# Designing a minibinder against a DinB family protein from Chloroflexota

Target sequence: MTIIDNQMLWRQFGVAIDMFSDALRDCPEELWEKRLWEDRPDQWVAAGFSAFWYLCYHTLFWLDLYLTGAEEGFAPPAPFDLVEMDAGEVLPRTYTREELLRYLEYCRRKCQETIGALSTEQAYRLCRFPWGELPFAELQLYNLRHVQEHAAQLRMFLGQQAGKSTG

Starting binder: MPSRRERVIEFKRRVRQVARLAAIGDTNGLYPSARHLRELLREAEESGDIPEDAIDEARAVLRRLDEEEERRRRR

Predicted complex (target, then binder):
Amino acid sequence: MTIIDNQMLWRQFGVAIDMFSDALRDCPEELWEKRLWEDRPDQWVAAGFSAFWYLCYHTLFWLDLYLTGAEEGFAPPAPFDLVEMDAGEVLPRTYTREELLRYLEYCRRKCQETIGALSTEQAYRLCRFPWGELPFAELQLYNLRHVQEHAAQLRMFLGQQAGKSTG
Amino acid sequence: MPSRRERVIEFKRRVRQVARLAAIGDTNGLYPSARHLRELLREAEESGDIPEDAIDEARAVLRRLDEEEERRRRR
Repeated sequence: MTIIDNQMLWRQFGVAIDMFSDALRDCPEELWEKRLWEDRPDQWVAAGFSAFWYLCYHTLFWLDLYLTGAEEGFAPPAPFDLVEMDAGEVLPRTYTREELLRYLEYCRRKCQETIGALSTEQAYRLCRFPWGELPFAELQLYNLRHVQEHAAQLRMFLGQQAGKSTG
Repeated sequence: MPSRRERVIEFKRRVRQVARLAAIGDTNGLYPSARHLRELLREAEESGDIPEDAIDEARAVLRRLDEEEERRRRR
């Protein structure tokens, strides 16, 4: 092992993905399209990008892309759109819980295969993005941090909303 | 070497991505993308290759981020 222990990294991804999965499964139907926060009136980006379902899609899309390690030529599995990569300002149609659960399982398998068998050569492979470049192993630390950020946001939102609804 | 048209499309894509990340609440992705957009904006202002409407969008997005940061520091 050189830069990072594959199995330690995989275990940490597994926990973060499980935390995300629990939030996705726990979301009541009435909160599925609820925004985690409100946009300011003067933003040109439409409201709805902080909807629970969209944040789930956003999280899985980037988890998927970062496991590949490149934006060029990347496409998520059907039926998911490339909204996260285009210049458009329009939300896709609302994805269902079932669709996002299938995407999550796809990402979990991809993560297990990619991280669990990460070779030294792959770990040092340089990945390039508009904002910078970094070794693939470091990108996966970035990736893990991103999944954890959104898993925590979703869980906090659900906790806050449950306090309101159970009065 | 990307064409001028391709550079304009990429610039607008970077502006919209920063705006989207802010709206989503993705702090992890926002900081590096915003840093990159500031660099692109400086280059665009010096070169004159990017249309003014796109430059104005970039300025507005970054100004909003700066205002949010100032509010956080004062809380």

All structures and changes in binding described here are computer predictions, and none has been measured in the lab.

## Helix 3 beside the target's Trp44

Round 1 tries E57S, which is predicted to match the incumbent, the best design so far. On the binder's helix 3, Glu57 only grazes the target's Trp44, whereas serine packs against it and hydrogen-bonds to both it and Gln43. These extra contacts bring no apparent benefit, and the starting design stays.

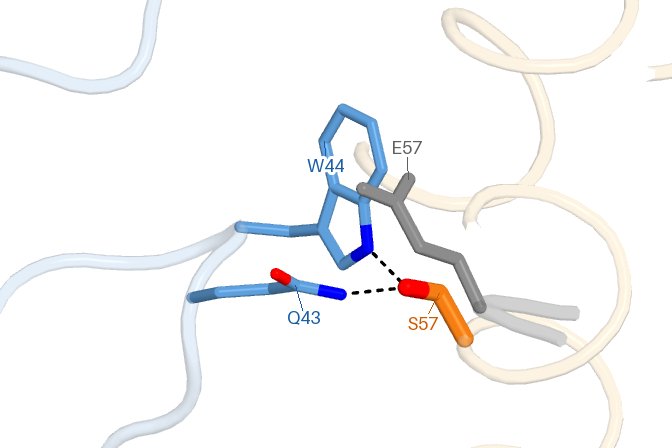
E57S beside the target's Gln43 and Trp44, with the old side chain in gray, the new one in orange and target residues in blue. Only one of the repeated predictions is pictured each time, with dashes for its possible hydrogen bonds; the text follows the consensus of the predictions, so the two can differ.

## The loop between helices 1 and 2 and its neighbors

Round 2, D26Y, is predicted to strongly disfavor complex formation. The binder's loop residue Asp26 hydrogen-bonds to the target's His58 and His146 and lies against His150, despite the like charge of Glu149 nearby. With tyrosine, no reliable binding arrangement emerges. I infer that this histidine cluster suits a compact carboxylate much better than a bulky ring.

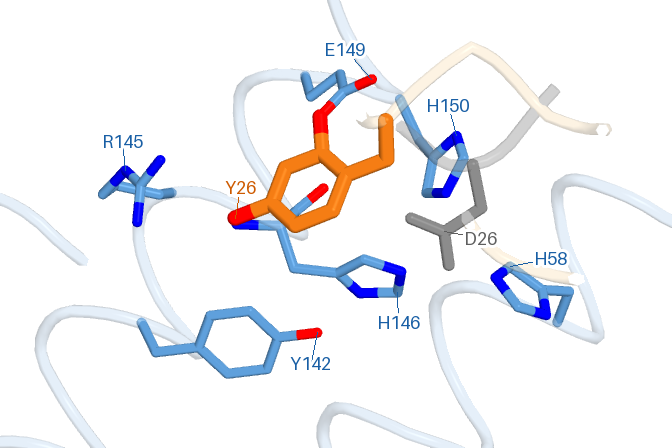
D26Y with the target's His58, Tyr142, Arg145, His146, Glu149 and His150.

Round 3, R16L/N28H/E68W, is a large predicted regression from the incumbent. On helix 1, Leu16 still touches the target's Ala87 but cannot keep arginine's salt bridge to Glu89. On helix 3, Trp68 gives up the salt bridge to the target's Arg40 and finds no lasting partner. His28, on helix 2, occupies much the same site as asparagine, packing on the target's Arg145 instead of hydrogen-bonding to it. The lost charge pairs are plausible causes, but no single replacement can be blamed.

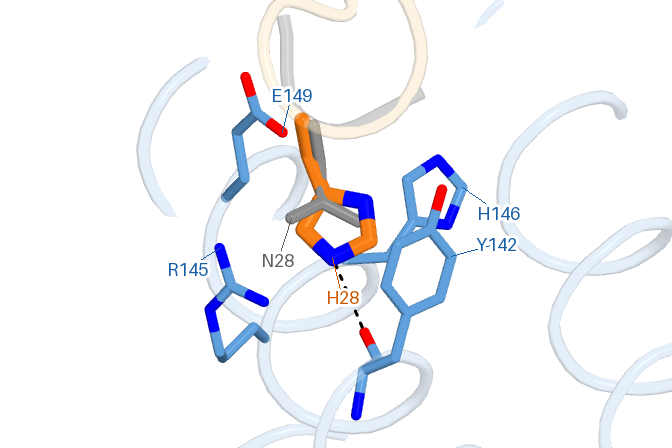
N28H with the target's Tyr142, Arg145, His146 and Glu149.

In round 4, R14L/D26Q brings a sharp decrease in predicted binding. Leucine replaces a helix 1 arginine that rests on the target's Pro130, while glutamine lengthens and neutralizes the side chain facing the histidines. The binder has no dependable placement, so there are no new contacts to read. Given round 2, I suspect the loss of Asp26, though Leu14 may contribute.

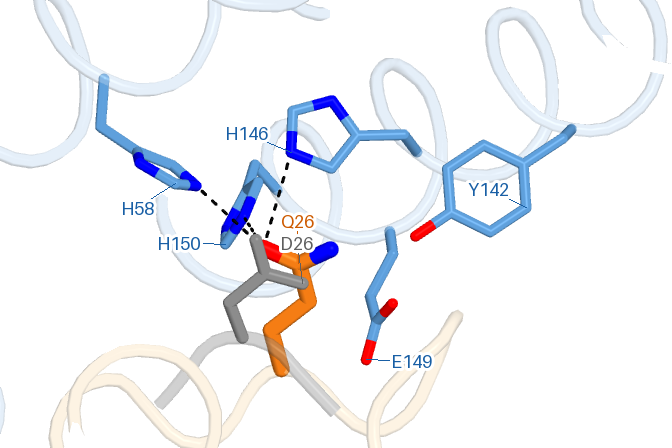
D26Q with the target's His58, Tyr142, His146, Glu149 and His150.

Round 5, I24Y, yields a badly impaired binder in the prediction. Ile24, at the end of helix 1, nestles against the target's Phe49, Tyr54 and His58. Tyrosine reaches Trp37, Leu55 and the backbone of Phe49, but the binder shifts: its Gly25 loses a backbone hydrogen bond to the target's Gln153, and its Asp26 no longer packs on His58 or His150. The ring is probably too large to fit without displacing the adjacent loop.

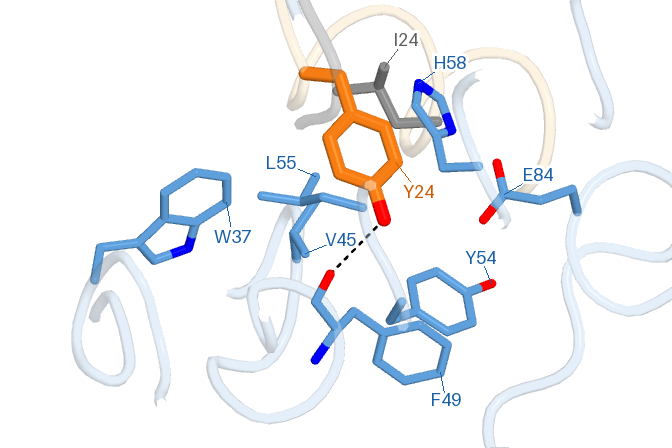
I24Y, with the old binder overlaid on the new pose, among the target's Trp37, Val45, Phe49, Tyr54, Leu55, His58 and Glu84.

## Helices 1 and 3 against the target's loops

In round 6, A60I is predicted to perform about as well as the incumbent and is not kept. Ala60, on helix 3, touches the target's Trp44, while the larger isoleucine makes no persistent contact. That little patch of packing seems dispensable.

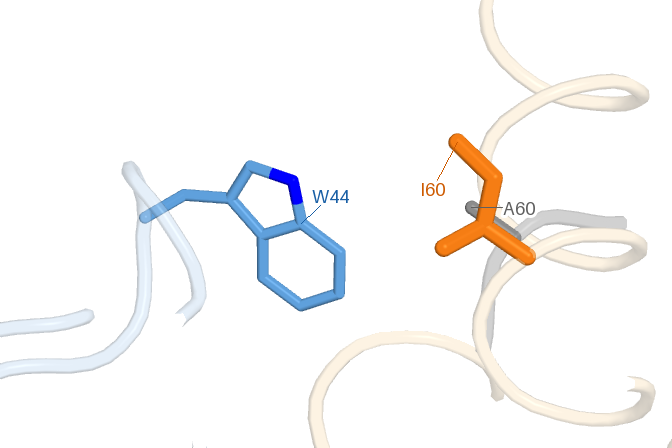
A60I beside the target's Trp44.

Round 7, R20M/V61G, is expected to work heavily against complex formation. Arg20, on helix 1, packs on the target's Phe49 and Glu84 and hydrogen-bonds to the backbone of Gly88, a bond methionine's side chain cannot donate. Glycine removes the Val61 side chain from Trp44 and may also loosen helix 3. No convincing complex results, and either replacement could be responsible.

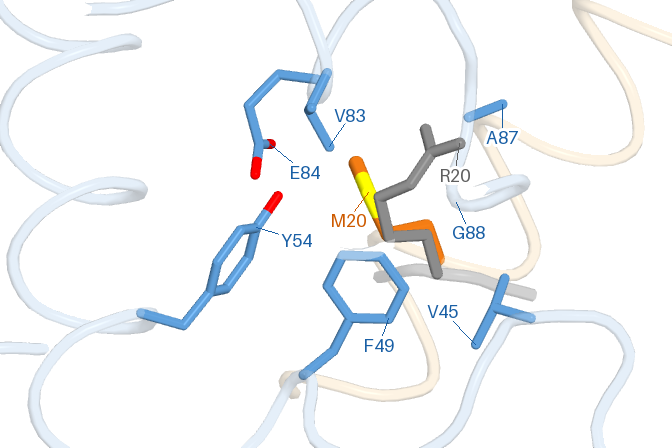
R20M with the target's Val45, Phe49, Tyr54, Val83, Glu84, Ala87 and Gly88.

## Helix 2 and the histidine cluster

Round 8, G29Q/P32N, is a predicted improvement and becomes the incumbent. The binder's Gly29 scarcely reaches the target's Tyr142, but glutamine packs on Trp62 and His146 and hydrogen-bonds to His58, Tyr66 and His146. Asn32 keeps proline's contact with the target's Trp131 and adds a hydrogen bond to Tyr142. Nearby, the binder's Asp26 gains a hydrogen bond to His150, though it and Asn28 lose some packing.

Filling an empty polar site could explain the gain, as could removing glycine and proline from a helix. The two replacements are not tested apart.

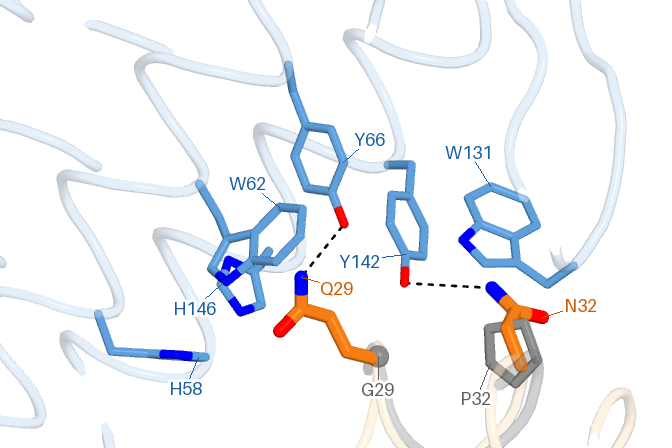
G29Q/P32N with the target's His58, Trp62, Tyr66, Trp131, Tyr142 and His146.

Round 9, D26E, decreases predicted binding, so aspartate stays. Glutamate preserves the charge and the hydrogen bonds to the target's His58, His146 and His150, but loses the packing on His150. Charge alone therefore seems insufficient. Together with the tyrosine and glutamine variants, this suggests that the site also needs aspartate's short reach.

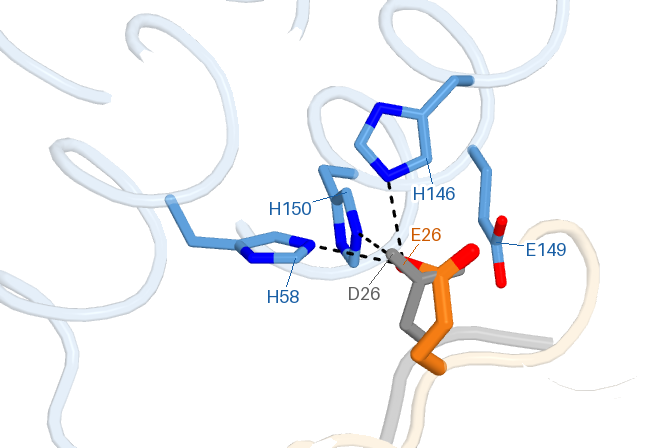
D26E with the target's His58, His146, Glu149 and His150.

Round 10, N28V, gives an improved binder in the prediction and is carried forward. The binder's Asn28 has side-chain hydrogen bonds to the target's Arg145 and Glu149. Valine gives these up, keeps the backbone hydrogen bond to Glu149, and packs on Tyr142, Arg145, His146 and Glu149. Here the credit belongs to one replacement. Polar residues still present ring faces and methylene groups, and a compact hydrophobic side chain probably covers these at a lower desolvation cost than an amide.

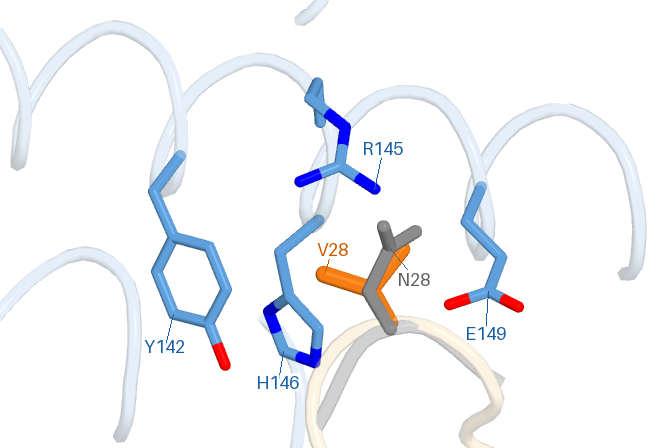
N28V against the target's Tyr142, Arg145, His146 and Glu149.

## Helices 1 and 3 at the acidic loops

Round 11, R13K/I24V/E57R, is predicted to outperform the incumbent and takes its place. On helix 1, Arg13 hardly meets the target's Met85, whereas lysine hydrogen-bonds to its backbone and packs on Asp86 and Ala87. Val24 keeps isoleucine's contacts with Phe49, Tyr54, Leu55 and His58. Arg57 stays on Trp44 and, with the charge reversed, forms salt bridges to the target's Asp42 and Glu89.

The binder's other arginines adjust. Arg16 trades its salt bridge with Glu89 for a hydrogen bond to the Asp86 backbone, and Arg20 leaves Phe49 to hydrogen-bond to Tyr54 and pair with Glu84. Better charge complementarity is an attractive explanation, but the gain belongs to the whole set.

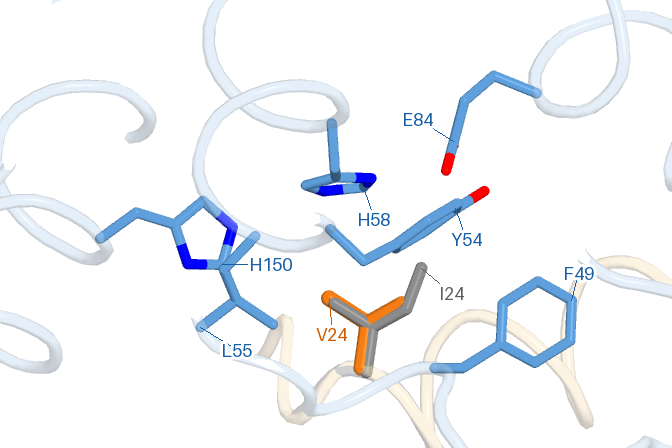
I24V with the target's Phe49, Tyr54, Leu55, His58, Glu84 and His150.

Round 12, R14L/R16Q/R20H, is predicted to disfavor complex formation and is dropped. Leu14 loses touch with the target's Pro130. Gln16 hydrogen-bonds to the backbones of Trp44 and Ala87 but leaves Asp86 and Glu89. His20 packs on Phe49 and Tyr54, but has only a hydrogen bond to Glu84 where arginine had a salt bridge. The binder's Lys13 also disengages. Stripping positive charge from helix 1 probably loosens its hold on this acidic loop.

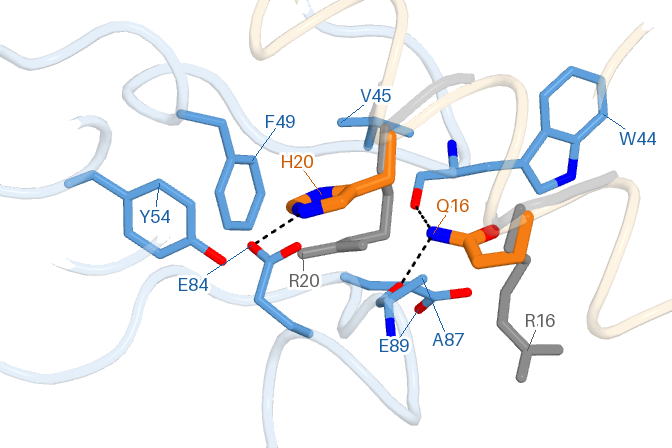
R20H and R16Q with the target's Trp44, Val45, Phe49, Tyr54, Glu84, Ala87 and Glu89.

Round 13, R16Y/R35E/R57S, is a predicted step back from the incumbent. Tyr16 retains only the packing on the target's Ala87. Glu35, on helix 2, cannot donate arginine's hydrogen bond to the backbone of Trp131. Ser57 forfeits the salt bridges to Asp42 and Glu89 and only brushes Trp44. The unchanged Arg20 also loses its pairing with Glu84, so the cost cannot be assigned to one site, and none of these replacements is kept.

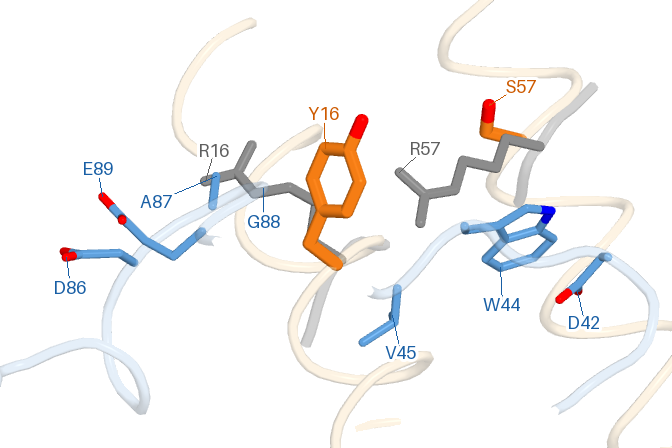
R16Y and R57S with the target's Asp42, Trp44, Val45, Asp86, Ala87, Gly88 and Glu89.

In round 14, R16P/R20I lowers predicted binding, and the incumbent stands. Pro16 loses arginine's hydrogen bonds to the backbones of the target's Asp86 and Ala87, and may distort helix 1. Ile20 packs only on Phe49, abandoning Tyr54, Glu84 and Gly88. The binder's Lys13 lets go again. New packing on the target's Trp44 and a salt bridge from the binder's Arg14 to its Glu71 apparently do not compensate.

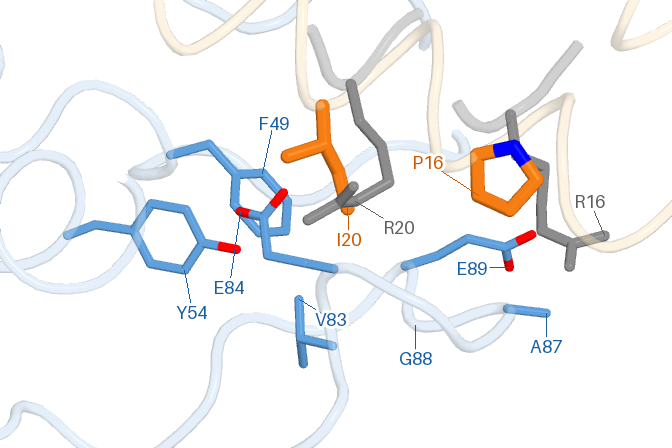
R20I and R16P with the target's Phe49, Tyr54, Val83, Glu84, Ala87, Gly88 and Glu89.

Round 15, Q17L/R57E, gives an impaired binder in the prediction and is set aside. On helix 1, Gln17 packs on the target's Ala87, while leucine only skims Trp62 and Glu84. Glu57 loses the salt bridges to Asp42 and Glu89, although the binder's Arg16 pairs with Glu89 again. Lys13 loses its hold on Met85 and Asp86. The result fits a preference for positive charge at position 57, but Leu17 may share the cost.

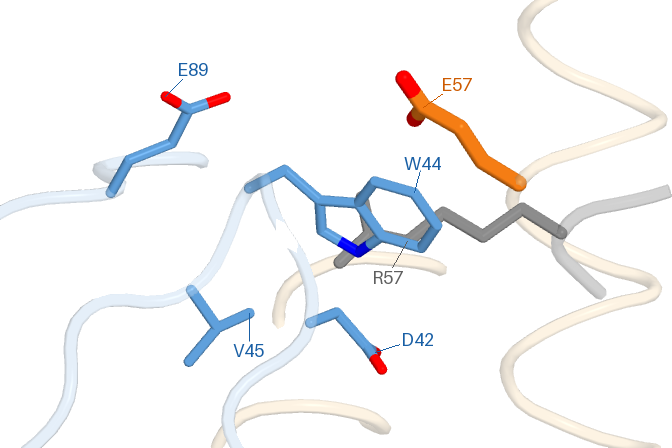
R57E with the target's Asp42, Trp44, Val45 and Glu89.

## What this target wants from a binder

The best design comes from round 11 and carries R13K/I24V/N28V/G29Q/P32N/E57R. It is predicted to bind far better than the start, with a confidently modelled interface.

Final binder: MPSRRERVIEFKKRVRQVARLAAVGDTVQLYNSARHLRELLREAEESGDIPEDAIDRARAVLRRLDEEEERRRRR

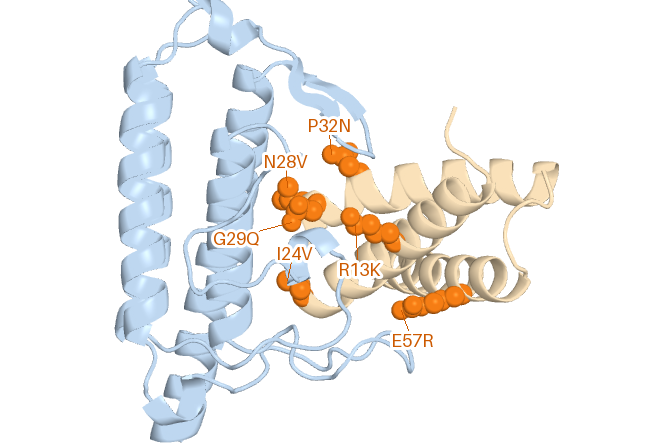
The whole final complex, with the target in pale blue, the binder in pale orange and side chains that differ from the start as orange spheres.

At the center, the predictions favor a short carboxylate, the binder's Asp26, facing the target's His58, His146 and His150. On either side they favor compact hydrophobic residues: valine or isoleucine at position 24 against Phe49 and Tyr54, and valine at 28 against Tyr142 and its helical neighbors. Gln29 and Asn32, favored as a pair, extend helix 2's contacts to the target's Trp62, Tyr66 and Trp131.

Toward the target's acidic loops, the predictions favor long, positively charged hydrogen-bond donors: Lys13, Arg16 and Arg20 along the stretch from Glu84 to Glu89, and Arg57 between Asp42 and Glu89. This evidence comes from combined replacements, so it supports the pattern more firmly than any one residue.

The predictions argue against a bulky ring at binder position 24, anything larger than aspartate at 26, and stripping the arginines from helix 1. Serine in place of Glu57 and isoleucine at 60, both beside the target's Trp44, offer no predicted gain.